# Editing a nanobody against a Streptomyces DUF3558 protein

The target is a DUF3558 domain-containing protein from Streptomyces, possibly a single domain of it.

Target sequence: MRLGTIARGLAPVAAALVGLGALGACSGDLSGEDDPSVNPGSGTAGSAQPGRYSGLPEPCGAVGDDTLRELLPGGDPEVYAGEPMVTYDTGRRVGCSWHLGAETGTHQLSVDLQRVISYDPGVSDDDQAELDFEERADEAGVPVGGADGGSAPPSDDPFAPRPLDGIGDVAFIDDRLTSTNPGERRAVTLAFRNANVLVTVQYTVSTTVADEDLDSGSLQQRAQTVARQLAEGFDS

Starting nanobody, numbered sequentially along its chain: QVQLQESGGGLVQPGGSLRLSCAASGDISNLFALGWYRQSPGKQRELVATIWSDGSTYHVYSVKGRFTISRENAKNAWYLQMNSLKPEDTGVYYCHAWFNRTGQSWGQGTQVTVSS

Modelled complex:
Amino acid sequence: MRLGTIARGLAPVAAALVGLGALGACSGDLSGEDDPSVNPGSGTAGSAQPGRYSGLPEPCGAVGDDTLRELLPGGDPEVYAGEPMVTYDTGRRVGCSWHLGAETGTHQLSVDLQRVISYDPGVSDDDQAELDFEERADEAGVPVGGADGGSAPPSDDPFAPRPLDGIGDVAFIDDRLTSTNPGERRAVTLAFRNANVLVTVQYTVSTTVADEDLDSGSLQQRAQTVARQLAEGFDS
Amino acid sequence: QVQLQESGGGLVQPGGSLRLSCAASGDISNLFALGWYRQSPGKQRELVATIWSDGSTYHVYSVKGRFTISRENAKNAWYLQMNSLKPEDTGVYYCHAWFNRTGQSWGQGTQVTVSS
Repeated sequence: MRLGTIARGLAPVAAALVGLGALGACSGDLSGEDDPSVNPGSGTAGSAQPGRYSGLPEPCGAVGDDTLRELLPGGDPEVYAGEPMVTYDTGRRVGCSWHLGAETGTHQLSVDLQRVISYDPGVSDDDQAELDFEERADEAGVPVGGADGGSAPPSDDPFAPRPLDGIGDVAFIDDRLTSTNPGERRAVTLAFRNANVLVTVQYTVSTTVADEDLDSGSLQQRAQTVARQLAEGFDS
Repeated sequence: QVQLQESGGGLVQPGGSLRLSCAASGDISNLFALGWYRQSPGKQRELVATIWSDGSTYHVYSVKGRFTISRENAKNAWYLQMNSLKPEDTGVYYCHAWFNRTGQSWGQGTQVTVSS
């Protein structure tokens, strides 16, 4: 794939051909189009194969109301509307967060969806997302790839991060308990990839009561329910 | 208090199969995960496979494709199906449960011997 071009999505842009050709590809192309791979180098016509998804869903509506009420029990209606993430480009990244505070503790949910763009003409957006996800999983210590040398066995601790089947193309979950004296906080992070989109679900519950035990099985199941809804939303 | 009891071990020839069972007595409603471990002669106990309460599983590389961990929902029982057994699979096999609250339970172990 040769970097060309770019750009040019809008018809007739006789005028646009002037400015954009110099910038090395619009639409997300900030770096020069380099060479090697090259290209007319700027980056647009020779660009990588596009990924399966060309946009991202609205994230605050992507989780069902009954699910939000289970994860954030007893909130007023405005809690369930969520707060959209501030982002520079909603075609590349969106997210939403929900927060329920109470005297006995807090519940927080966030979702983050990132559409990956490859800047290497030899690597598709889907393939770049696969590489990016493998790096994230490696940083978490999770053997999600089948590649030799890249996968290590998980810890003997069953609460350590682990892969999950049945959510997106590939997924893992991480579960951490922290003492907050006198209470506790459990943070569940579930990450998955669906083609060229990377998704992170983070569900954190804290309590101010020192003796309350935050149940891993329940919190992980709730995060998985959110992740399944997000994954299903790409294909509906 | 949960108690675990393994069964199904024995002597088998290379290439043969065994099915280990782990039966639990007591309340397992807050069980998070169950693992099978083995201790080979002269070695430390090592993980073989894990099954979590959500049904997900993990098998160590040396047994993947040959061993399968599973749970029978109706019986408070877990299994390790062992196929294509090799002499290096010889050891005492234990089941081990972790609970959502702090707490663990070990079985007493069952001997598996793979020999001509």

Every structure and binding effect described here is computed rather than measured.

## Round 1: Trp98→Val

What happens when Trp98→Val shrinks a large aromatic residue in the binder's CDR3? The edit is predicted to be tolerated, with about the same result as the starting design. The tryptophan rests against Pro158 in a target loop, while valine touches both Pro158 and Phe159. Binder Tyr61 also picks up contact with target Gly149. A smaller hydrophobic side chain apparently serves here, but with no clear gain, the starting design remains the current lead.

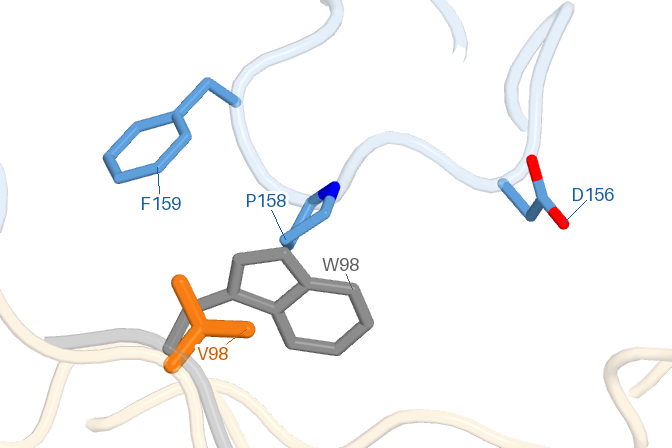
Trp98→Val beside target Asp156, Pro158 and Phe159, with the old side chain gray, the new one orange and target residues blue. The close-ups each come from a single predicted structure, whose polar contacts are dashed; the text goes by what most predictions agree on, which may be fewer bonds.

## Round 2: Phe32→Thr

How does the binder respond to Phe32→Thr in CDR1? The predicted effect is strongly negative. The phenylalanine spans two parts of the target, the loop residues Pro158 and Phe159 and the helix residues Ser216, Gly217 and Gln220. With threonine, the model cannot place the binder reliably. A short, partly polar side chain probably cannot fill that space, and Phe32 stays.

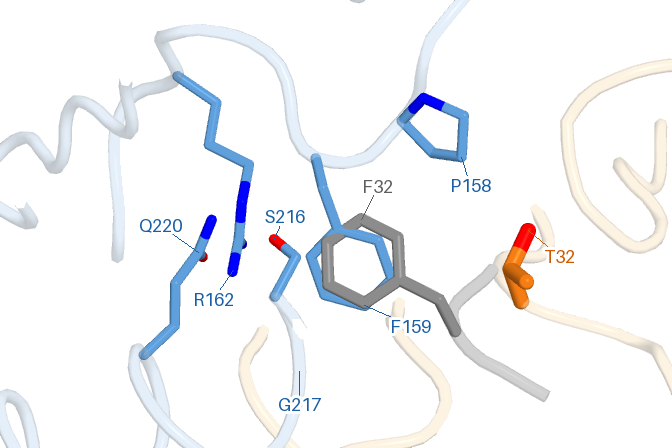
Phe32→Thr with target Pro158, Phe159, Ser216, Gly217 and Gln220.

## Round 3: Phe32→Leu/Trp52→Glu

What follows from Phe32→Leu/Trp52→Glu, which changes CDR1 and CDR2 together? The pair is predicted to be severely damaging. In the current lead, Phe32 lies between the target's loop and helix, while Trp52 hydrogen bonds to the backbone of target Pro158 and lies against Pro158 and Arg162. The variant has no dependable binding arrangement.

Leucine keeps hydrophobic character but lacks a flat ring. Glutamate might in principle pair with Arg162, yet it has neither tryptophan's broad surface nor its hydrogen bond donor. Either loss could matter, and both edits are dropped.

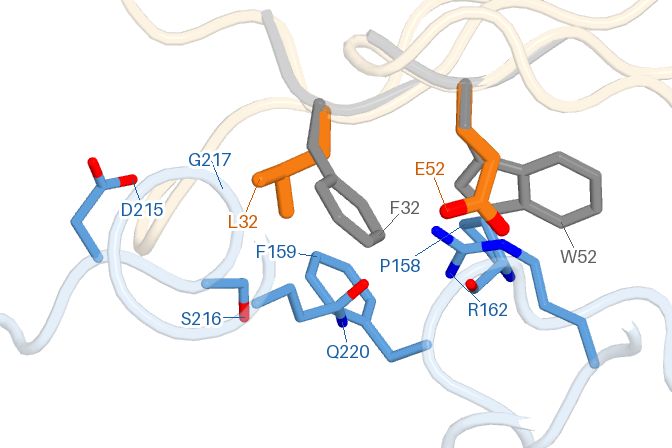
Phe32→Leu/Trp52→Glu laid onto the earlier design's pose, near target Pro158, Phe159, Arg162 and Gln220.

## Round 4: Phe32→Gln

And what of a longer polar side chain at binder position 32, through Phe32→Gln? Again the predicted effect is negative, and by a wide margin. The ring's contacts with the target's Pro158 loop and neighboring helix give way to an uncertain placement of the whole binder. Glutamine has more reach than threonine, so length alone seems insufficient, and the site probably favors a broad nonpolar face. Phe32 is retained.

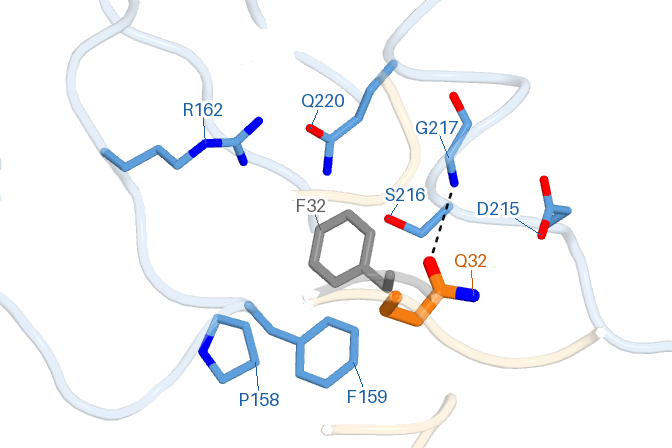
Phe32→Gln among target Pro158, Phe159, Ser216, Gly217 and Gln220.

## Round 5: Ser56→Asn

What does Ser56→Asn, an exchange of polar residues in CDR2, do? It is predicted to be highly advantageous. Serine hydrogen bonds to target Arg162. Asparagine instead settles farther along that loop, against Leu164, and hydrogen bonds to the backbone of Asp165. Elsewhere, binder Trp98 gains contact with target Phe159.

The larger side chain plausibly helps by reaching a stretch of loop that serine does not engage. This design becomes the current lead.

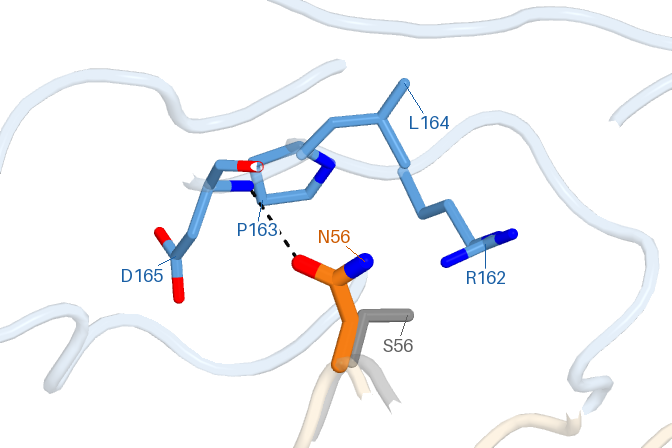
Ser56→Asn alongside target Arg162, Pro163, Leu164 and Asp165.

## Round 6: Phe99→Val/Arg101→His

How does the design fare with Phe99→Val/Arg101→His in CDR3? Together, the edits are predicted to be very damaging. Binder Phe99 only grazes target Phe159. Binder Arg101 does much more, forming a salt bridge with Glu184 on a target strand, hydrogen bonding to the backbone of Asp211, and resting against Asp211 and Asp215. After the edits, no trustworthy complex emerges.

Histidine is shorter and mostly uncharged at neutral pH, so it seems a poor match for this acidic patch. Phe99 might also support the shape of CDR3, however, so the cause remains open. Neither edit is kept.

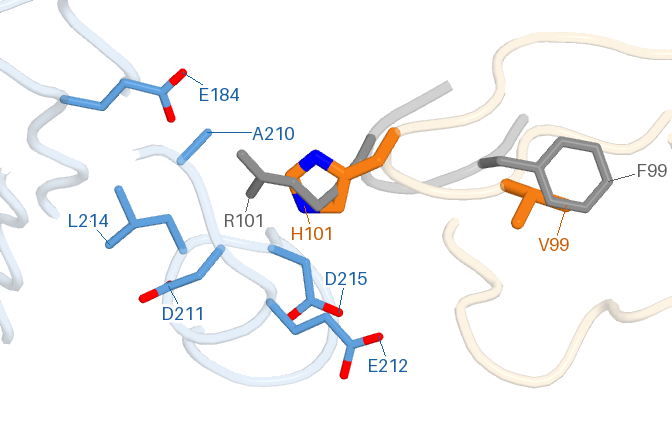
Phe99→Val/Arg101→His laid onto the earlier design's pose, near target Glu184, Asp211 and Asp215.

## Round 7: Ala33→Ile

What comes of adding hydrophobic bulk to CDR1 with Ala33→Ile? The predicted effect is sharply negative. Alanine's methyl group sits against target Pro158, and with isoleucine the binder's position becomes uncertain. Binder Phe32, Trp52 and Trp98 also gather around that proline, so there may be no room for a branched side chain. The current lead keeps Ala33.

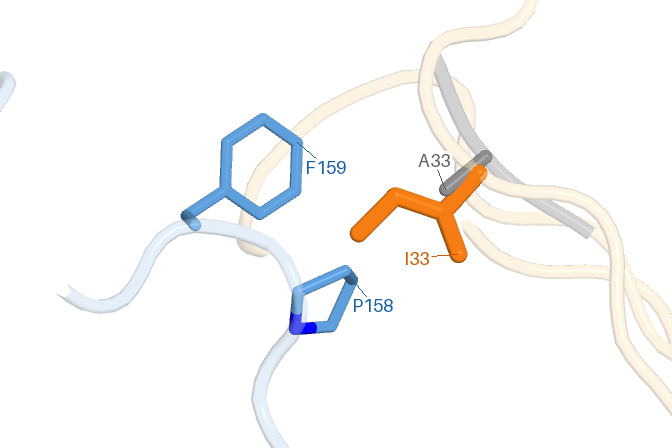
Ala33→Ile laid onto the earlier design's pose, beside target Pro158 and Phe159.

## Round 8: Asn56→Gln

Does it matter if Asn56→Gln lengthens this CDR2 side chain by a carbon? The edit is predicted to be tolerated, making little difference. Glutamine preserves the contact with target Leu164 and the hydrogen bond to the Asp165 backbone, and also leans on Asp165. Over at target Asp215, binder Arg101 gains a salt bridge while binder Asn100 loses a hydrogen bond. Either amide seems able to reach the loop, and Asn56 stays.

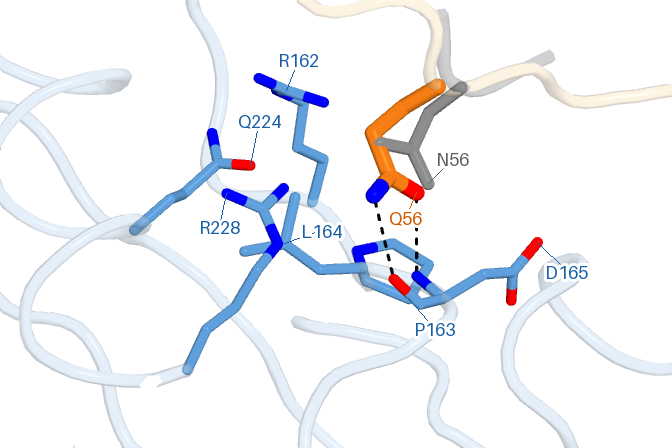
Asn56→Gln near target Arg162, Pro163, Leu164 and Asp165.

## Round 9: Trp52→Tyr/Tyr58→Ile

Where does Trp52→Tyr/Tyr58→Ile leave CDR2? The combination is predicted to be heavily damaging. Tyr52 reproduces tryptophan's hydrogen bond to the target's Pro158 backbone and its contacts with Pro158 and Arg162. Binder Tyr58 has no consistent partner in the current lead, whereas Ile58 touches target Pro154, Arg162 and Pro163.

Meanwhile, binder Asn56 trades its hydrogen bond to the Asp165 backbone for one to Arg162, and binder Trp98 loses Phe159. This partly reverses the changes of round 5, hinting that the new contacts come at the cost of a better fit. Neither edit can be singled out, and both are discarded.

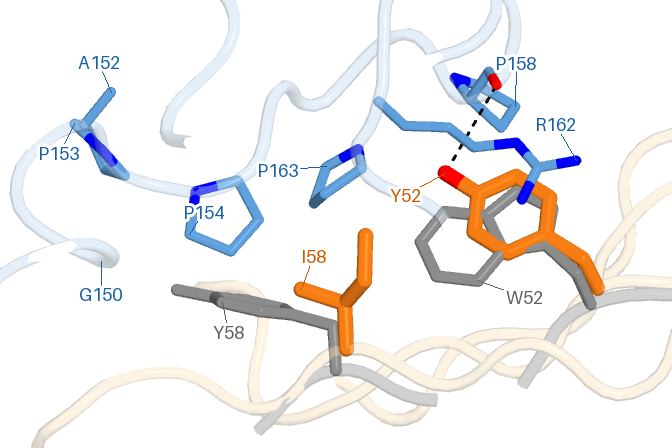
Trp52→Tyr/Tyr58→Ile with target Pro154, Pro158, Arg162 and Pro163.

## Round 10: Ser53→Phe

What is the result of Ser53→Phe, which puts a ring in place of a small CDR2 residue? This edit is predicted to be advantageous. Serine only brushes target Gly217 and Gln221, while phenylalanine lies against Gly217, Gln220 and Gln221. Glycine has no side chain, so it probably leaves an open patch on the helix that a ring can cover, flanked by the glutamines. Phe53 joins Asn56 in the current lead.

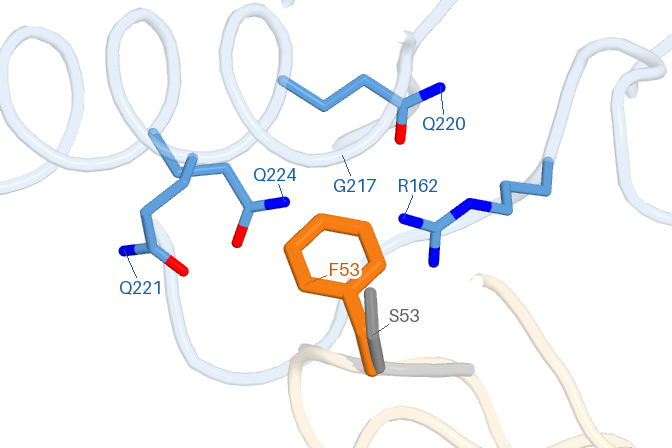
Ser53→Phe by target Gly217, Gln220 and Gln221.

## Round 11: Tyr58→Ser/Thr102→Arg

What happens with Tyr58→Ser in CDR2 and Thr102→Arg in CDR3, made together? The predicted effect is positive. In the current lead, Tyr58 now touches target Pro154, a contact that serine gives up. Thr102 has no lasting contact, but arginine forms a salt bridge with target Asp157 and rests on Phe159.

A long, positive side chain suits neighboring acidic and aromatic residues, which makes Arg102 a plausible contributor. Without either edit alone, though, the credit cannot be assigned. Both enter the current lead.

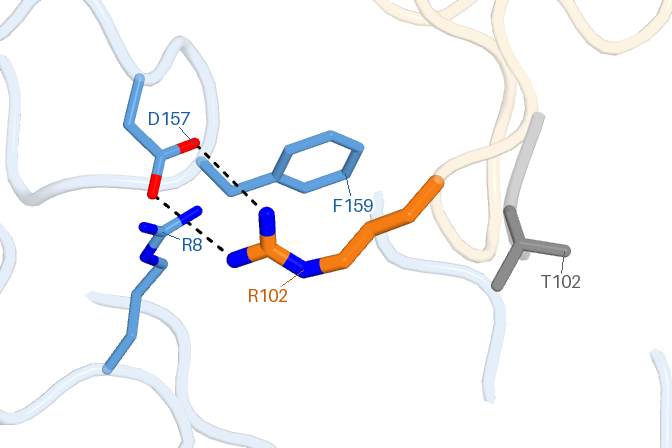
Thr102→Arg near target Asp157 and Phe159.

## Round 12: Asp54→Lys

How is a charge reversal in CDR2, Asp54→Lys, received? It is predicted to be seriously damaging. Aspartate forms a salt bridge with target Arg162 and a hydrogen bond with Gln224, linking loop and helix. With lysine, the model finds no convincing way to seat the binder. The edit removes that ionic pairing and probably sets two positive charges against each other, so Asp54 remains.

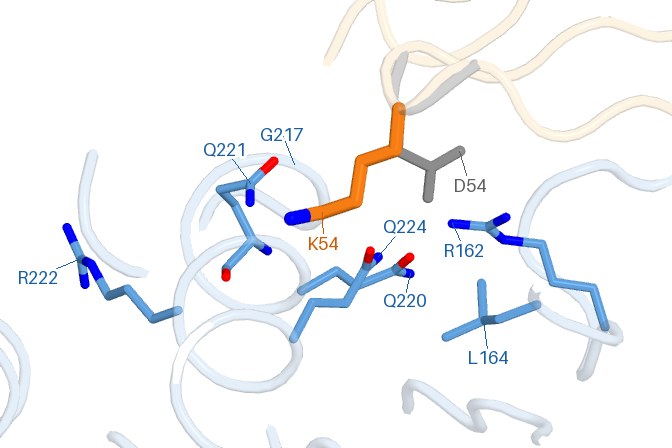
Asp54→Lys laid onto the earlier design's pose, near target Arg162 and Gln224.

## Round 13: Asn56→Tyr

What if the binder's amide at position 56 becomes aromatic, through Asn56→Tyr? The predicted effect is roughly neutral. Tyrosine loses the hydrogen bond to the target's Asp165 backbone but lies along Pro163, Leu164 and Asp165. The broader contact may compensate. Asparagine, glutamine and tyrosine all reach Leu164, unlike serine, suggesting that reach matters more than one particular hydrogen bond. The current lead is unchanged.

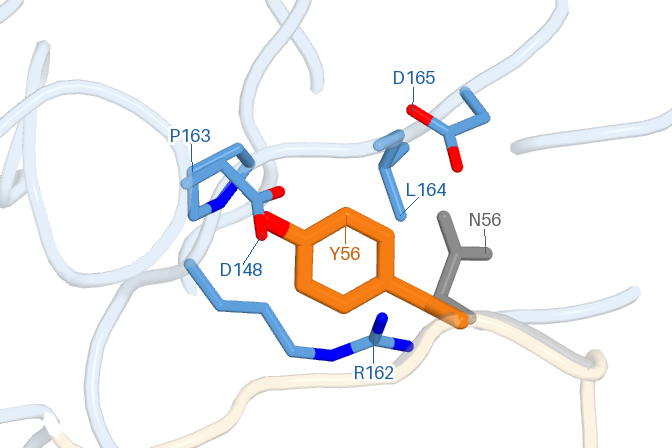
Asn56→Tyr alongside target Pro163, Leu164 and Asp165.

## Round 14: Phe32→Ile/Phe53→Leu

What happens when Phe32→Ile/Phe53→Leu exchanges two binder rings for aliphatic side chains? The predicted effect is strongly negative. Phe32 bridges the target's Pro158 loop and helix, Phe53 covers the helix around Gly217, and without them the complex cannot be modelled with confidence. Hydrophobicity alone seems not to replace their shape. The result fits the earlier losses at position 32 but does not isolate either edit, and neither is adopted.

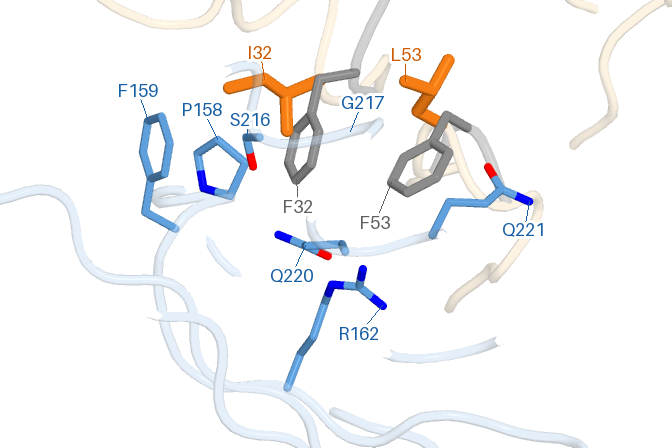
Phe32→Ile/Phe53→Leu with target Pro158, Phe159, Gly217, Gln220 and Gln221.

## What this target wants from a binder

The best design is that of round 11, carrying Ser53→Phe/Ser56→Asn/Tyr58→Ser/Thr102→Arg. It is predicted to be far better than the start, with a confidently modelled interface.

Final sequence: QVQLQESGGGLVQPGGSLRLSCAASGDISNLFALGWYRQSPGKQRELVATIWFDGNTSHVYSVKGRFTISRENAKNAWYLQMNSLKPEDTGVYYCHAWFNRRGQSWGQGTQVTVSS

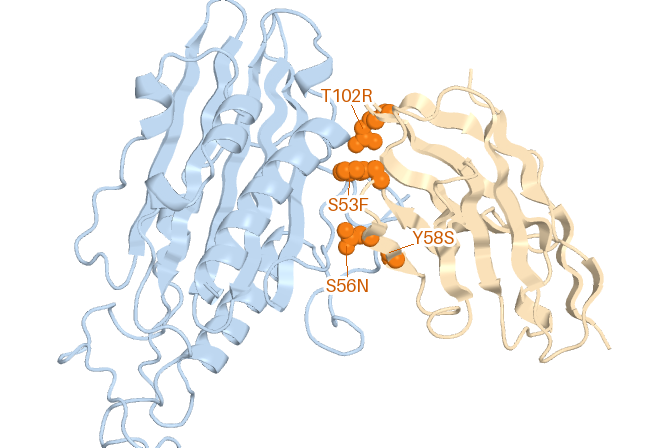
The final complex, with the target pale blue, the binder pale orange and side chains that differ from the start as orange spheres.

The predictions favor a close nonpolar fit around target Pro158, supplied by binder Phe32, a small Ala33 and Trp52, although edits at 52 were only tried in pairs. Position 98 accepts tryptophan or valine. On the target helix near Gly217, they favor phenylalanine at binder position 53, while Asn100 hydrogen bonds to the Gly217 backbone. Binder position 56 does best with a side chain that reaches target Leu164, whether amide or aromatic.

The favored charges complement the target locally. Binder Asp54 faces target Arg162, while binder Arg101 and Arg102 meet target Glu184 and Asp157. The evidence for both arginines comes from paired edits, and Arg101 also sits near the like charge of target Arg186.

The predictions argue against replacing Phe32, adding bulk at 33 or putting a positive charge at 54. They also discourage chasing new contacts that disturb the existing fit.